Scientist: The target is a cytoplasmic protein from Photorhabdus: MDNCPRCRFTEGSILLPEGYQEQTVNIIIAPDAPALNISRDQLVEGEDLSSYLTRQKGLLKNGLRDWQLLEEQPATLGDNLLQGTALLSRYRPKKGQQVYQYQAVFLLDEKKTLIFTLSSQQAFTDAQRQWLDDCLNSFHF

The starting minibinder is: SIVFDFPPGWPFGGPIATAEDATEPLTARITFILRIEDDRPVSATIRVFDADGNEIARVELTEEDLRRIDRVEVDN

This is the structural model for those sequences.
Amino acid sequence: MDNCPRCRFTEGSILLPEGYQEQTVNIIIAPDAPALNISRDQLVEGEDLSSYLTRQKGLLKNGLRDWQLLEEQPATLGDNLLQGTALLSRYRPKKGQQVYQYQAVFLLDEKKTLIFTLSSQQAFTDAQRQWLDDCLNSFHF
Amino acid sequence: SIVFDFPPGWPFGGPIATAEDATEPLTARITFILRIEDDRPVSATIRVFDADGNEIARVELTEEDLRRIDRVEVDN
């Protein structure tokens, strides 16, 4: 079995030594706006998106101070290409501080996820949420 | 600056990259190379590439760094 880790870059990928792991994140930065993060994860054996999200919420609740799920609703990537779930949450890392996270999570196949994240110290405006929706709707392979 | 948050348990597969004090648009690709021992990261290399594929920042983190910090800033 070829389970060796790989390092991915624009032109392709190469093998990494055993015991190494690569993870790629894309970030899109615009002035005066929360940055858009694009990250990747994998399901554990036997998980579907629902059980994956239950596990992720558990990690967030246990790891972040005062973490609270505010919204959870269906989401679409591309022109009806993929269905997923969007989560809006908040936590309080220090006294007097809060962080809102909006995360849209999609399955690429039966075990790989693609995650789009915005983070902000203020509640997201309708314009910011619409901008992310527009970005997601523009997705194609 | 690009800021990486390392919440315990690494929800959603790992550090979440964001930006602070951005004055200009930037699209970046960030590569994390982790060395894993006993299902725990013991070192990390973070490489930041711009849209043209140029490496614009690099950070090396030791096991002690990974235990002591939950946040990393990278200047570009």
């Amino acid at each position: 079995m070829d389970n060796c880790p790989r390092c991915r870059f624009t032109e392709g990928s190469i093998l990494l030594p055993e015991g190494y792991q690569e993870q790629t994140v894309n970030i899109i930065i615009a002035p005066d706006a929360p940055a858009l993060n694009i990250s990747r994860d994998q399901l554990v054996e036997g998980e579907d998106l629902s059980s994956y999200l239950t596990r992720q919420k558990g990690l967030l609740k246990n790891g972040l101070r005062d973490w609270q799920l505010l919204e959870e609703q269906p989401a679409t990537l591309g022109d009806n290409l993929l269905q997923g779930t969007a989560l809006l949450s908040r936590y309080r890392p220090k006294k007097g501080q809060q962080v809102y996270q909006y995360q849209a999570v999609f399955l690429l196949d039966e075990k790989k996820t693609l995650i789009f994240t915005l983070s902000s110290q203020q509640a997201f405006t309708d314009a910011q949420r619409q901008w992310l929706d527009d970005c997601l709707n523009s997705f194609h392979f | 600056s690009i800021v990486f948050d390392f919440p315990p348990g690494w929800p959603f597969g790992g550090p979440i990259a964001t930006a602070e004090d951005a004055t200009e648009p930037l699209t970046a690709r960030i590569t994390f190379i982790l060395r894993i021992e006993d299902d725990r990261p013991v070192s990390a290399t973070i490489r930041v590439f711009d849209a043209d594929g140029n490496e614009i920042a690099r950070v090396e983190l030791t096991e002690e760094d990974l235990r002591r910090i939950d946040r990393v800033e990278v200047d570009n």

Colleague: All structures and changes in binding here are predictions, not measurements.

Scientist: What do the binder mutations F12I and I16L do?

Colleague: Predicted affinity is about the same, so the start remains the template. I12, in a loop, keeps target Q56, L60, Q103 and I115 but loses the ring's reach to Y52, L53, L87 and V105. L16, in the second strand, settles against target T117, which might compensate.

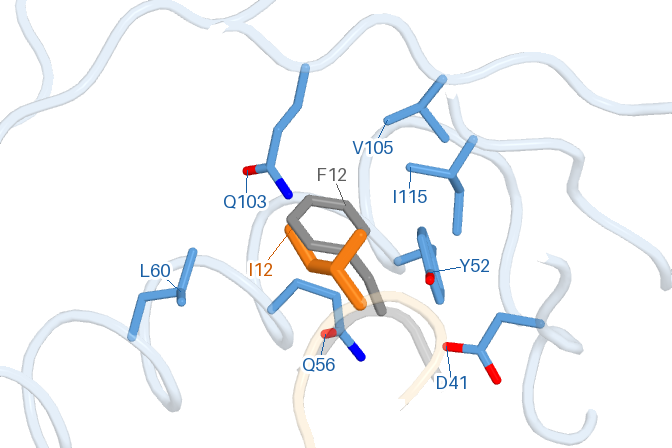
F12I near target Y52, Q56, L60 and I115, with the old side chain gray, the new orange and target residues blue. Dashes in these pictures mark polar contacts in a single prediction; the text follows the consensus of the predictions, so the two can differ.

Scientist: What about I16L with R29E and I36K?

Colleague: This candidate is predicted to bind better and becomes the template. Position 36 follows the binder's third strand, which pairs with a target strand. Lysine keeps isoleucine's contacts with target G19 and Q21 and adds P5 and Y20. E29 lies against target T24, as arginine does, and L16 makes only light contact. The longer lysine may help, but no mutation is isolated.

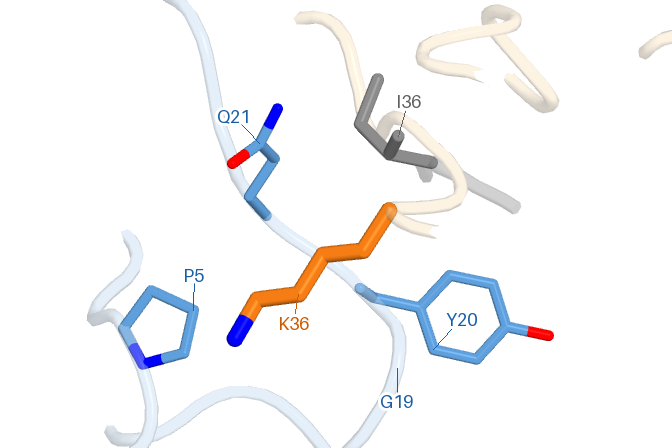
I36K beside target P5, G19, Y20 and Q21.

Scientist: Next, P7I and W10Y?

Colleague: Predicted affinity is higher, and both carry forward. Tryptophan in this loop only grazes target Q23, whereas tyrosine rests against target L60 and Q101 and hydrogen-bonds to Q101 and Q103. A ring with a polar tip plausibly suits that mixed surface. I7, in the first strand, merely brushes target Y91, though it may contribute.

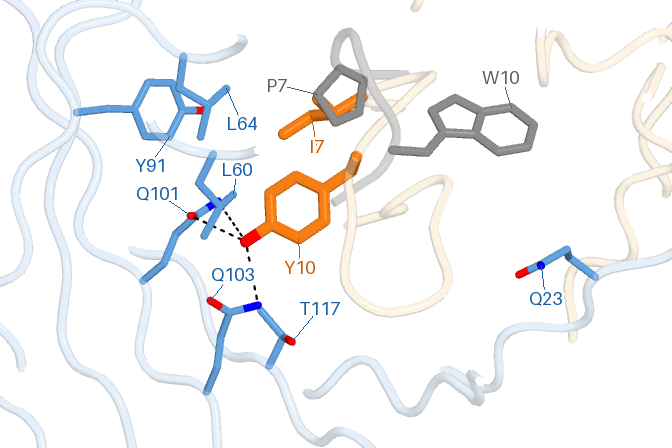
W10Y and P7I with target L60, Y91, Q101 and Q103.

Scientist: And L34R, D65E and R68K?

Colleague: The candidate scores level with the template, which stays. In the pairing strand, arginine gains a hydrogen bond to target Q23 but gives up leucine's packing against Q21, perhaps an even trade. Binder helix positions 65 and 68 have no lasting target contact either way.

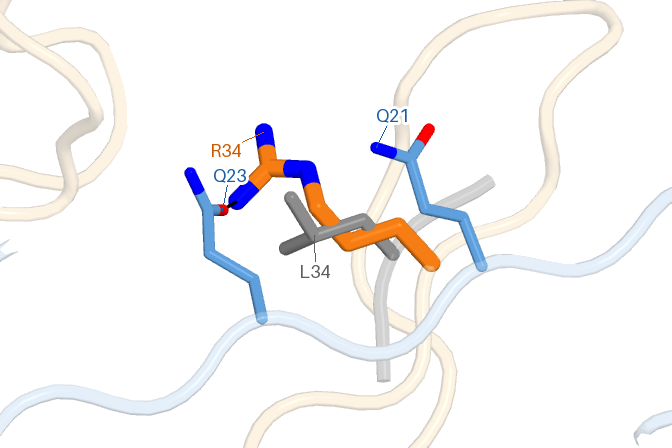
L34R beside target Q21 and Q23.

Scientist: How do F12H and A19R fare?

Colleague: The result is expected to be a weaker binder. Histidine hydrogen-bonds to target D41 but abandons most of phenylalanine's pocket, including Y52, L53, L60 and V105. A polar ring probably suits those greasy walls poorly. R19, in the second strand, retains alanine's contact with target I29.

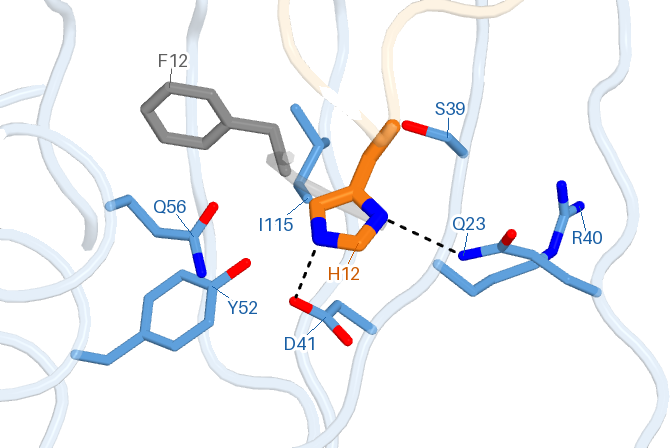
F12H among target S39, D41, Y52, Q56 and I115.

Scientist: What happens with L16Q and E29I?

Colleague: Predicted binding is essentially unchanged, and neither is kept. Glutamine loosens leucine's packing against target N37 and T117, and I29 slips off target T24. New contacts from binder I7 to target G63 and L64 may offset this.

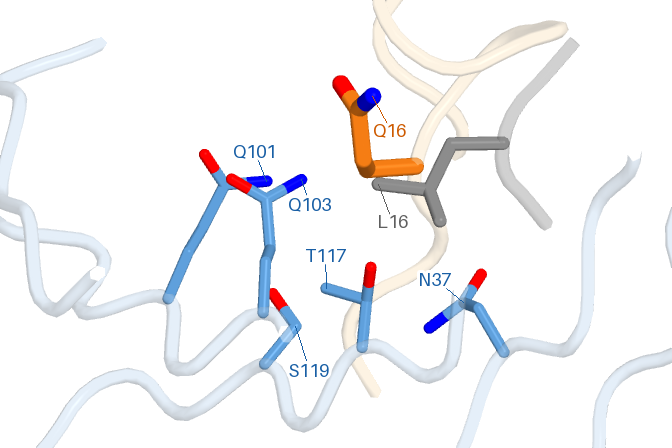
L16Q near target N37, Q101, Q103 and T117.

Scientist: Suppose we take A19Y, L34H and R35S?

Colleague: That scores alongside the template, without replacing it. Y19 adds target A35 to its I29 contact and hydrogen-bonds to the backbone of target A30 and A33. H34 preserves strand pairing but loses packing against target Q21 and Q23, while position 35 stays peripheral. Gains and losses may cancel.

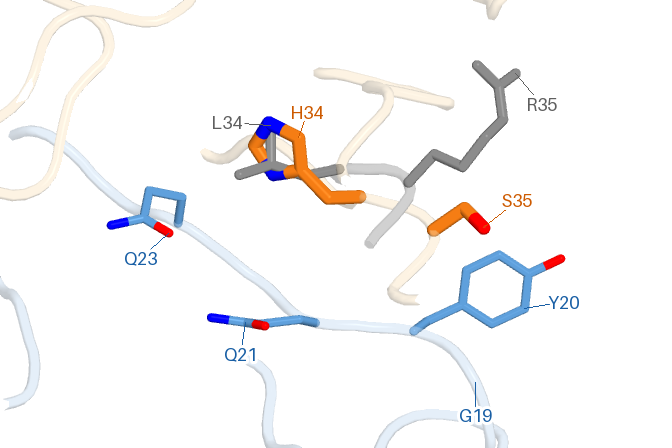
L34H and R35S along target G19, Y20, Q21 and Q23.

Scientist: Then A22S, E24Q and E29Q?

Colleague: Predicted affinity holds steady, as does the template. Binder loop positions 22 and 24 only skim the target, before and after. Q29 meets target T24 just as glutamate does, suggesting that this contact needs no negative charge.

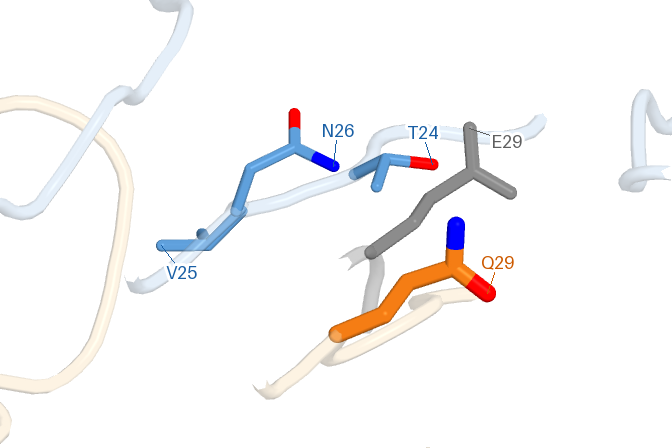
E29Q near target T24, V25 and N26.

Scientist: What about A19V with L34R?

Colleague: This is expected to be a stronger binder, and it becomes the template. Valine extends alanine's contact with target I29 to A35, a nonpolar match. R34 again hydrogen-bonds to target Q23, and binder R47 gains a hydrogen bond to target T10. Since the earlier L34R candidate is neutral, valine or the combination seems the likelier cause.

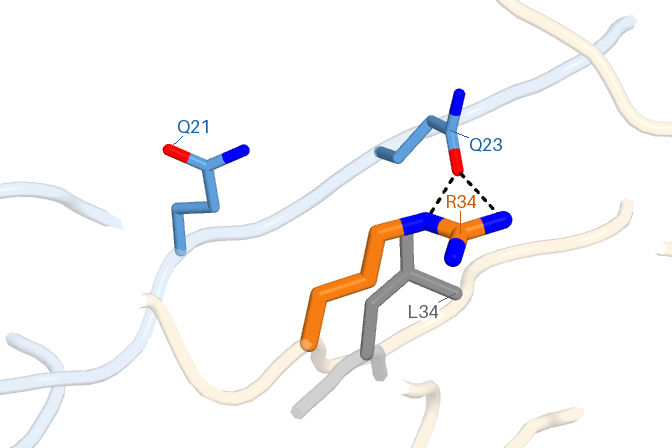
L34R with target Q21 and Q23.

Scientist: And L26Y with E29I?

Colleague: The candidate scores below the template. Y26, in the pairing strand, keeps leucine's backbone bond and packing with target I29. Binder I29 loosens its contact with target T24, and binder T31 loses its hydrogen bond there. That may matter, but E29I also appears in a neutral candidate, so tyrosine could be responsible.

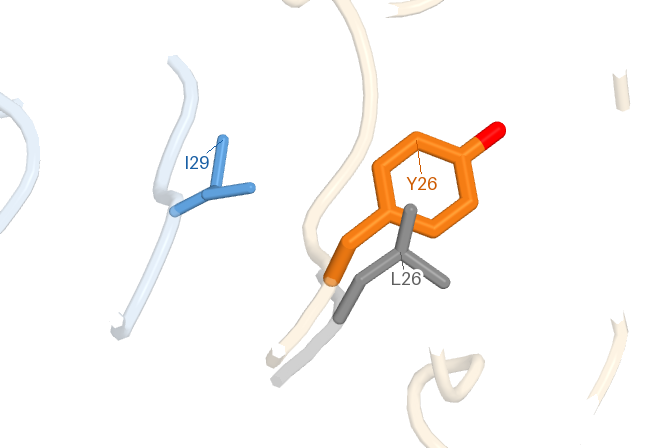
L26Y against target I29.

Scientist: How about T23F and K36V?

Colleague: Predicted affinity is lower. Loop position 23 still only brushes target P31, and V36 retains lysine's contacts with target G19, Y20 and Q21. These contacts don't explain the drop, although binder Y10 loses its packing against target L60 and its bond to Q101.

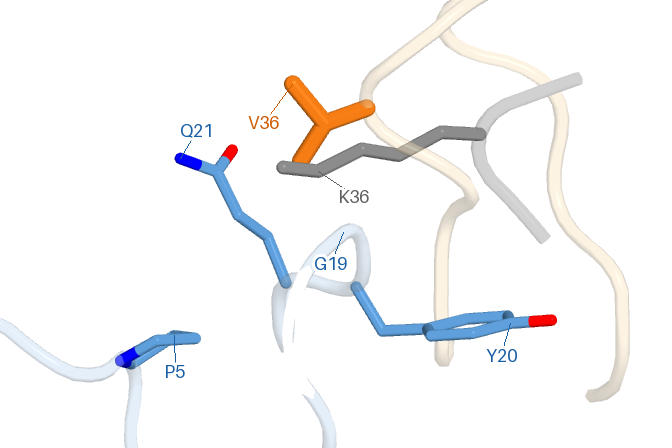
K36V beside target P5, G19, Y20 and Q21.

Scientist: What do F12V and E29T do?

Colleague: They are predicted to make binding worse. Valine leaves phenylalanine's pocket, only grazing target Q23 and Q56, and nearby binder Y10 loses its hydrogen bonds. Valine is probably too short to anchor the loop, where the larger isoleucine stays partly engaged. T29 also loosens contact with target T24.

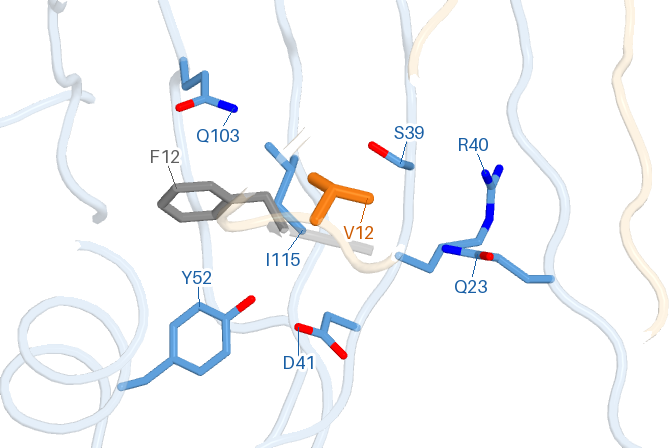
F12V near target Q23, Y52, Q103 and I115.

Scientist: Next, V19T, E24Q and E37R?

Colleague: A weaker binder is expected. Threonine has valine's shape but replaces a methyl with a hydroxyl, and it loses target A35 while keeping I29. Q24 remains peripheral, and loop residue R37 loses a faint contact with target G19. Binder R47 also releases target T10, so the blame may be shared.

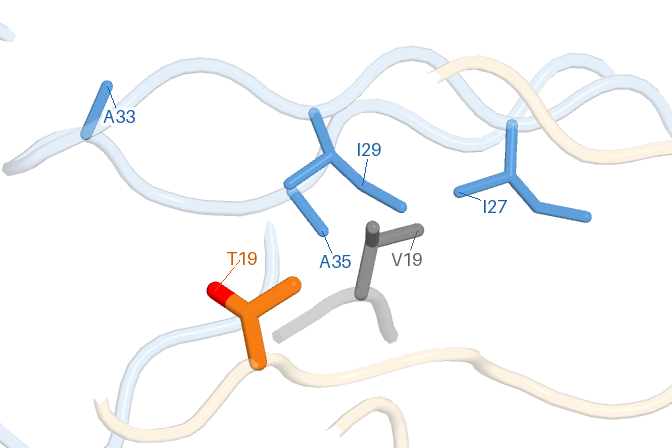
V19T near target I27, I29, A33 and A35.

Scientist: And G13R with A22L?

Colleague: This candidate is predicted to bind worse. Glycine's backbone hydrogen-bonds to target Q23 and D41, while arginine holds no stable contact. The loop may lack room for it, or need glycine's flexibility. L22 gains packing against target I29, A30 and P31, apparently too little to compensate.

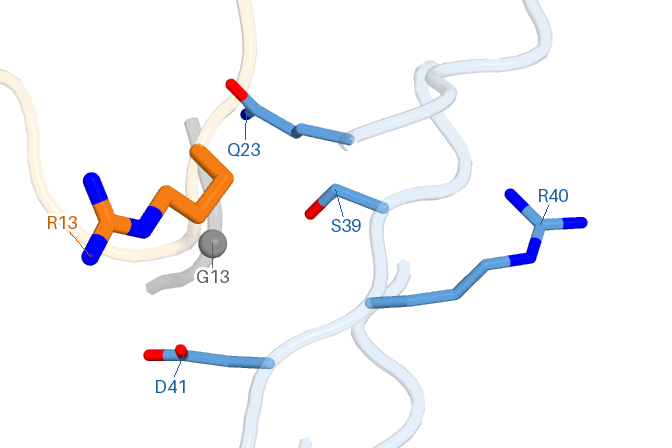
G13R near target Q23, S39, R40 and D41.

Scientist: What about G13S, L16I and F32G?

Colleague: Predicted affinity is far lower. S13 keeps the bond to target Q23 and reaches S39 and R40, but loses D41. I16 retains target N37 and loses T117. G32 still pairs with target Q23, yet replacing a large ring with glycine could destabilize the binder's strand and fold, which these contacts wouldn't show.

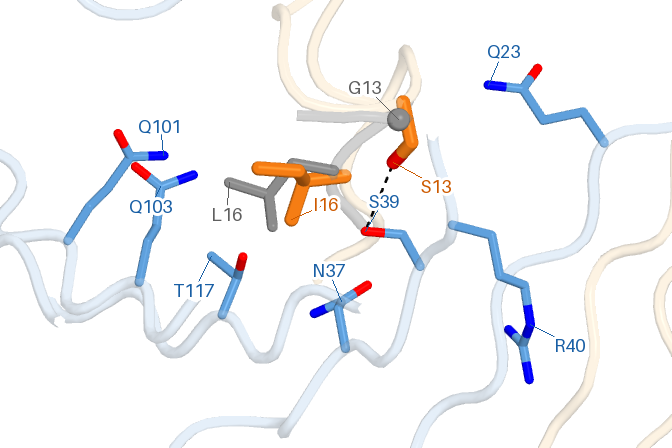
G13S and L16I with target Q23, N37, S39, R40 and T117.

Scientist: And P15L with T31S?

Colleague: It scores below the template. L15 turns a light touch on target V25 into packing, but removes proline's restraint on the loop. S31, in the pairing strand, keeps its hydrogen bond to target T24 but loses packing against E22, presumably through the missing methyl. Either could be costly.

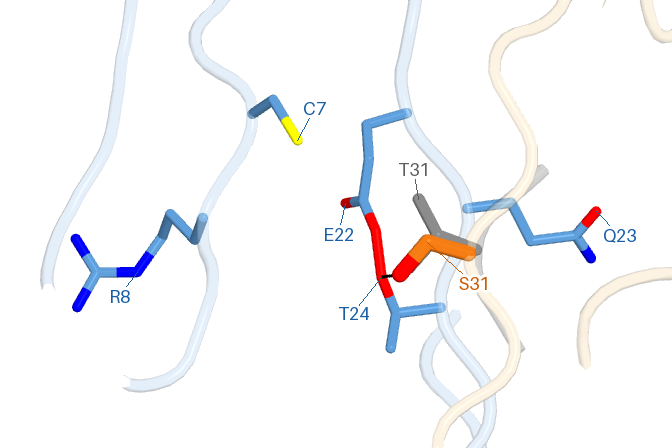
T31S near target E22, Q23 and T24.

Scientist: Which design is best overall?

Colleague: The one carrying P7I, W10Y, I16L, A19V, R29E, L34R and I36K, predicted to bind far better than the start: SIVFDFIPGYPFGGPLATVEDATEPLTAEITFIRRKEDDRPVSATIRVFDADGNEIARVELTEEDLRRIDRVEVDN

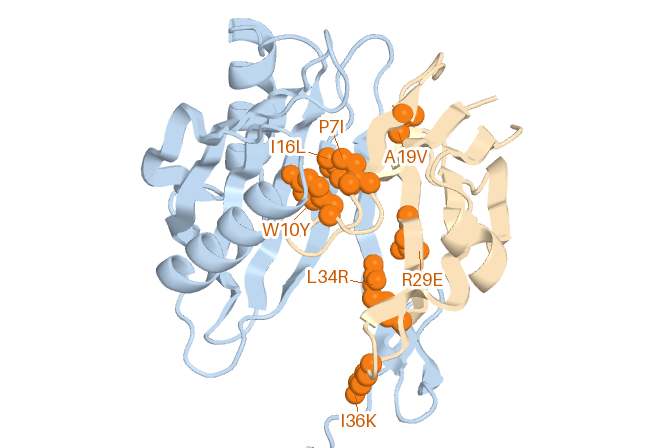
The final complex, with the target pale blue, the binder pale orange and side chains changed from the start as orange spheres.

Scientist: So what does this target want from a binder?

Colleague: The predictions favor a strand, around binder positions 26 to 36, pairing with target G19 to I29, together with a loop anchored in the neighboring pocket. That loop does well with a large hydrophobe at 12, tyrosine at 10 bonding to target Q101 and Q103, and glycine at 13. A compact nonpolar residue at 19 suits target I29 and A35. Along the strand, T31, R34 and K36 offer both packing and hydrogen bonds, while 29 tolerates variety.

The predictions argue against short or polar residues at 12, replacing G13, glycine at 32 and trimming T31. Since mutations come in groups, each preference remains an inference.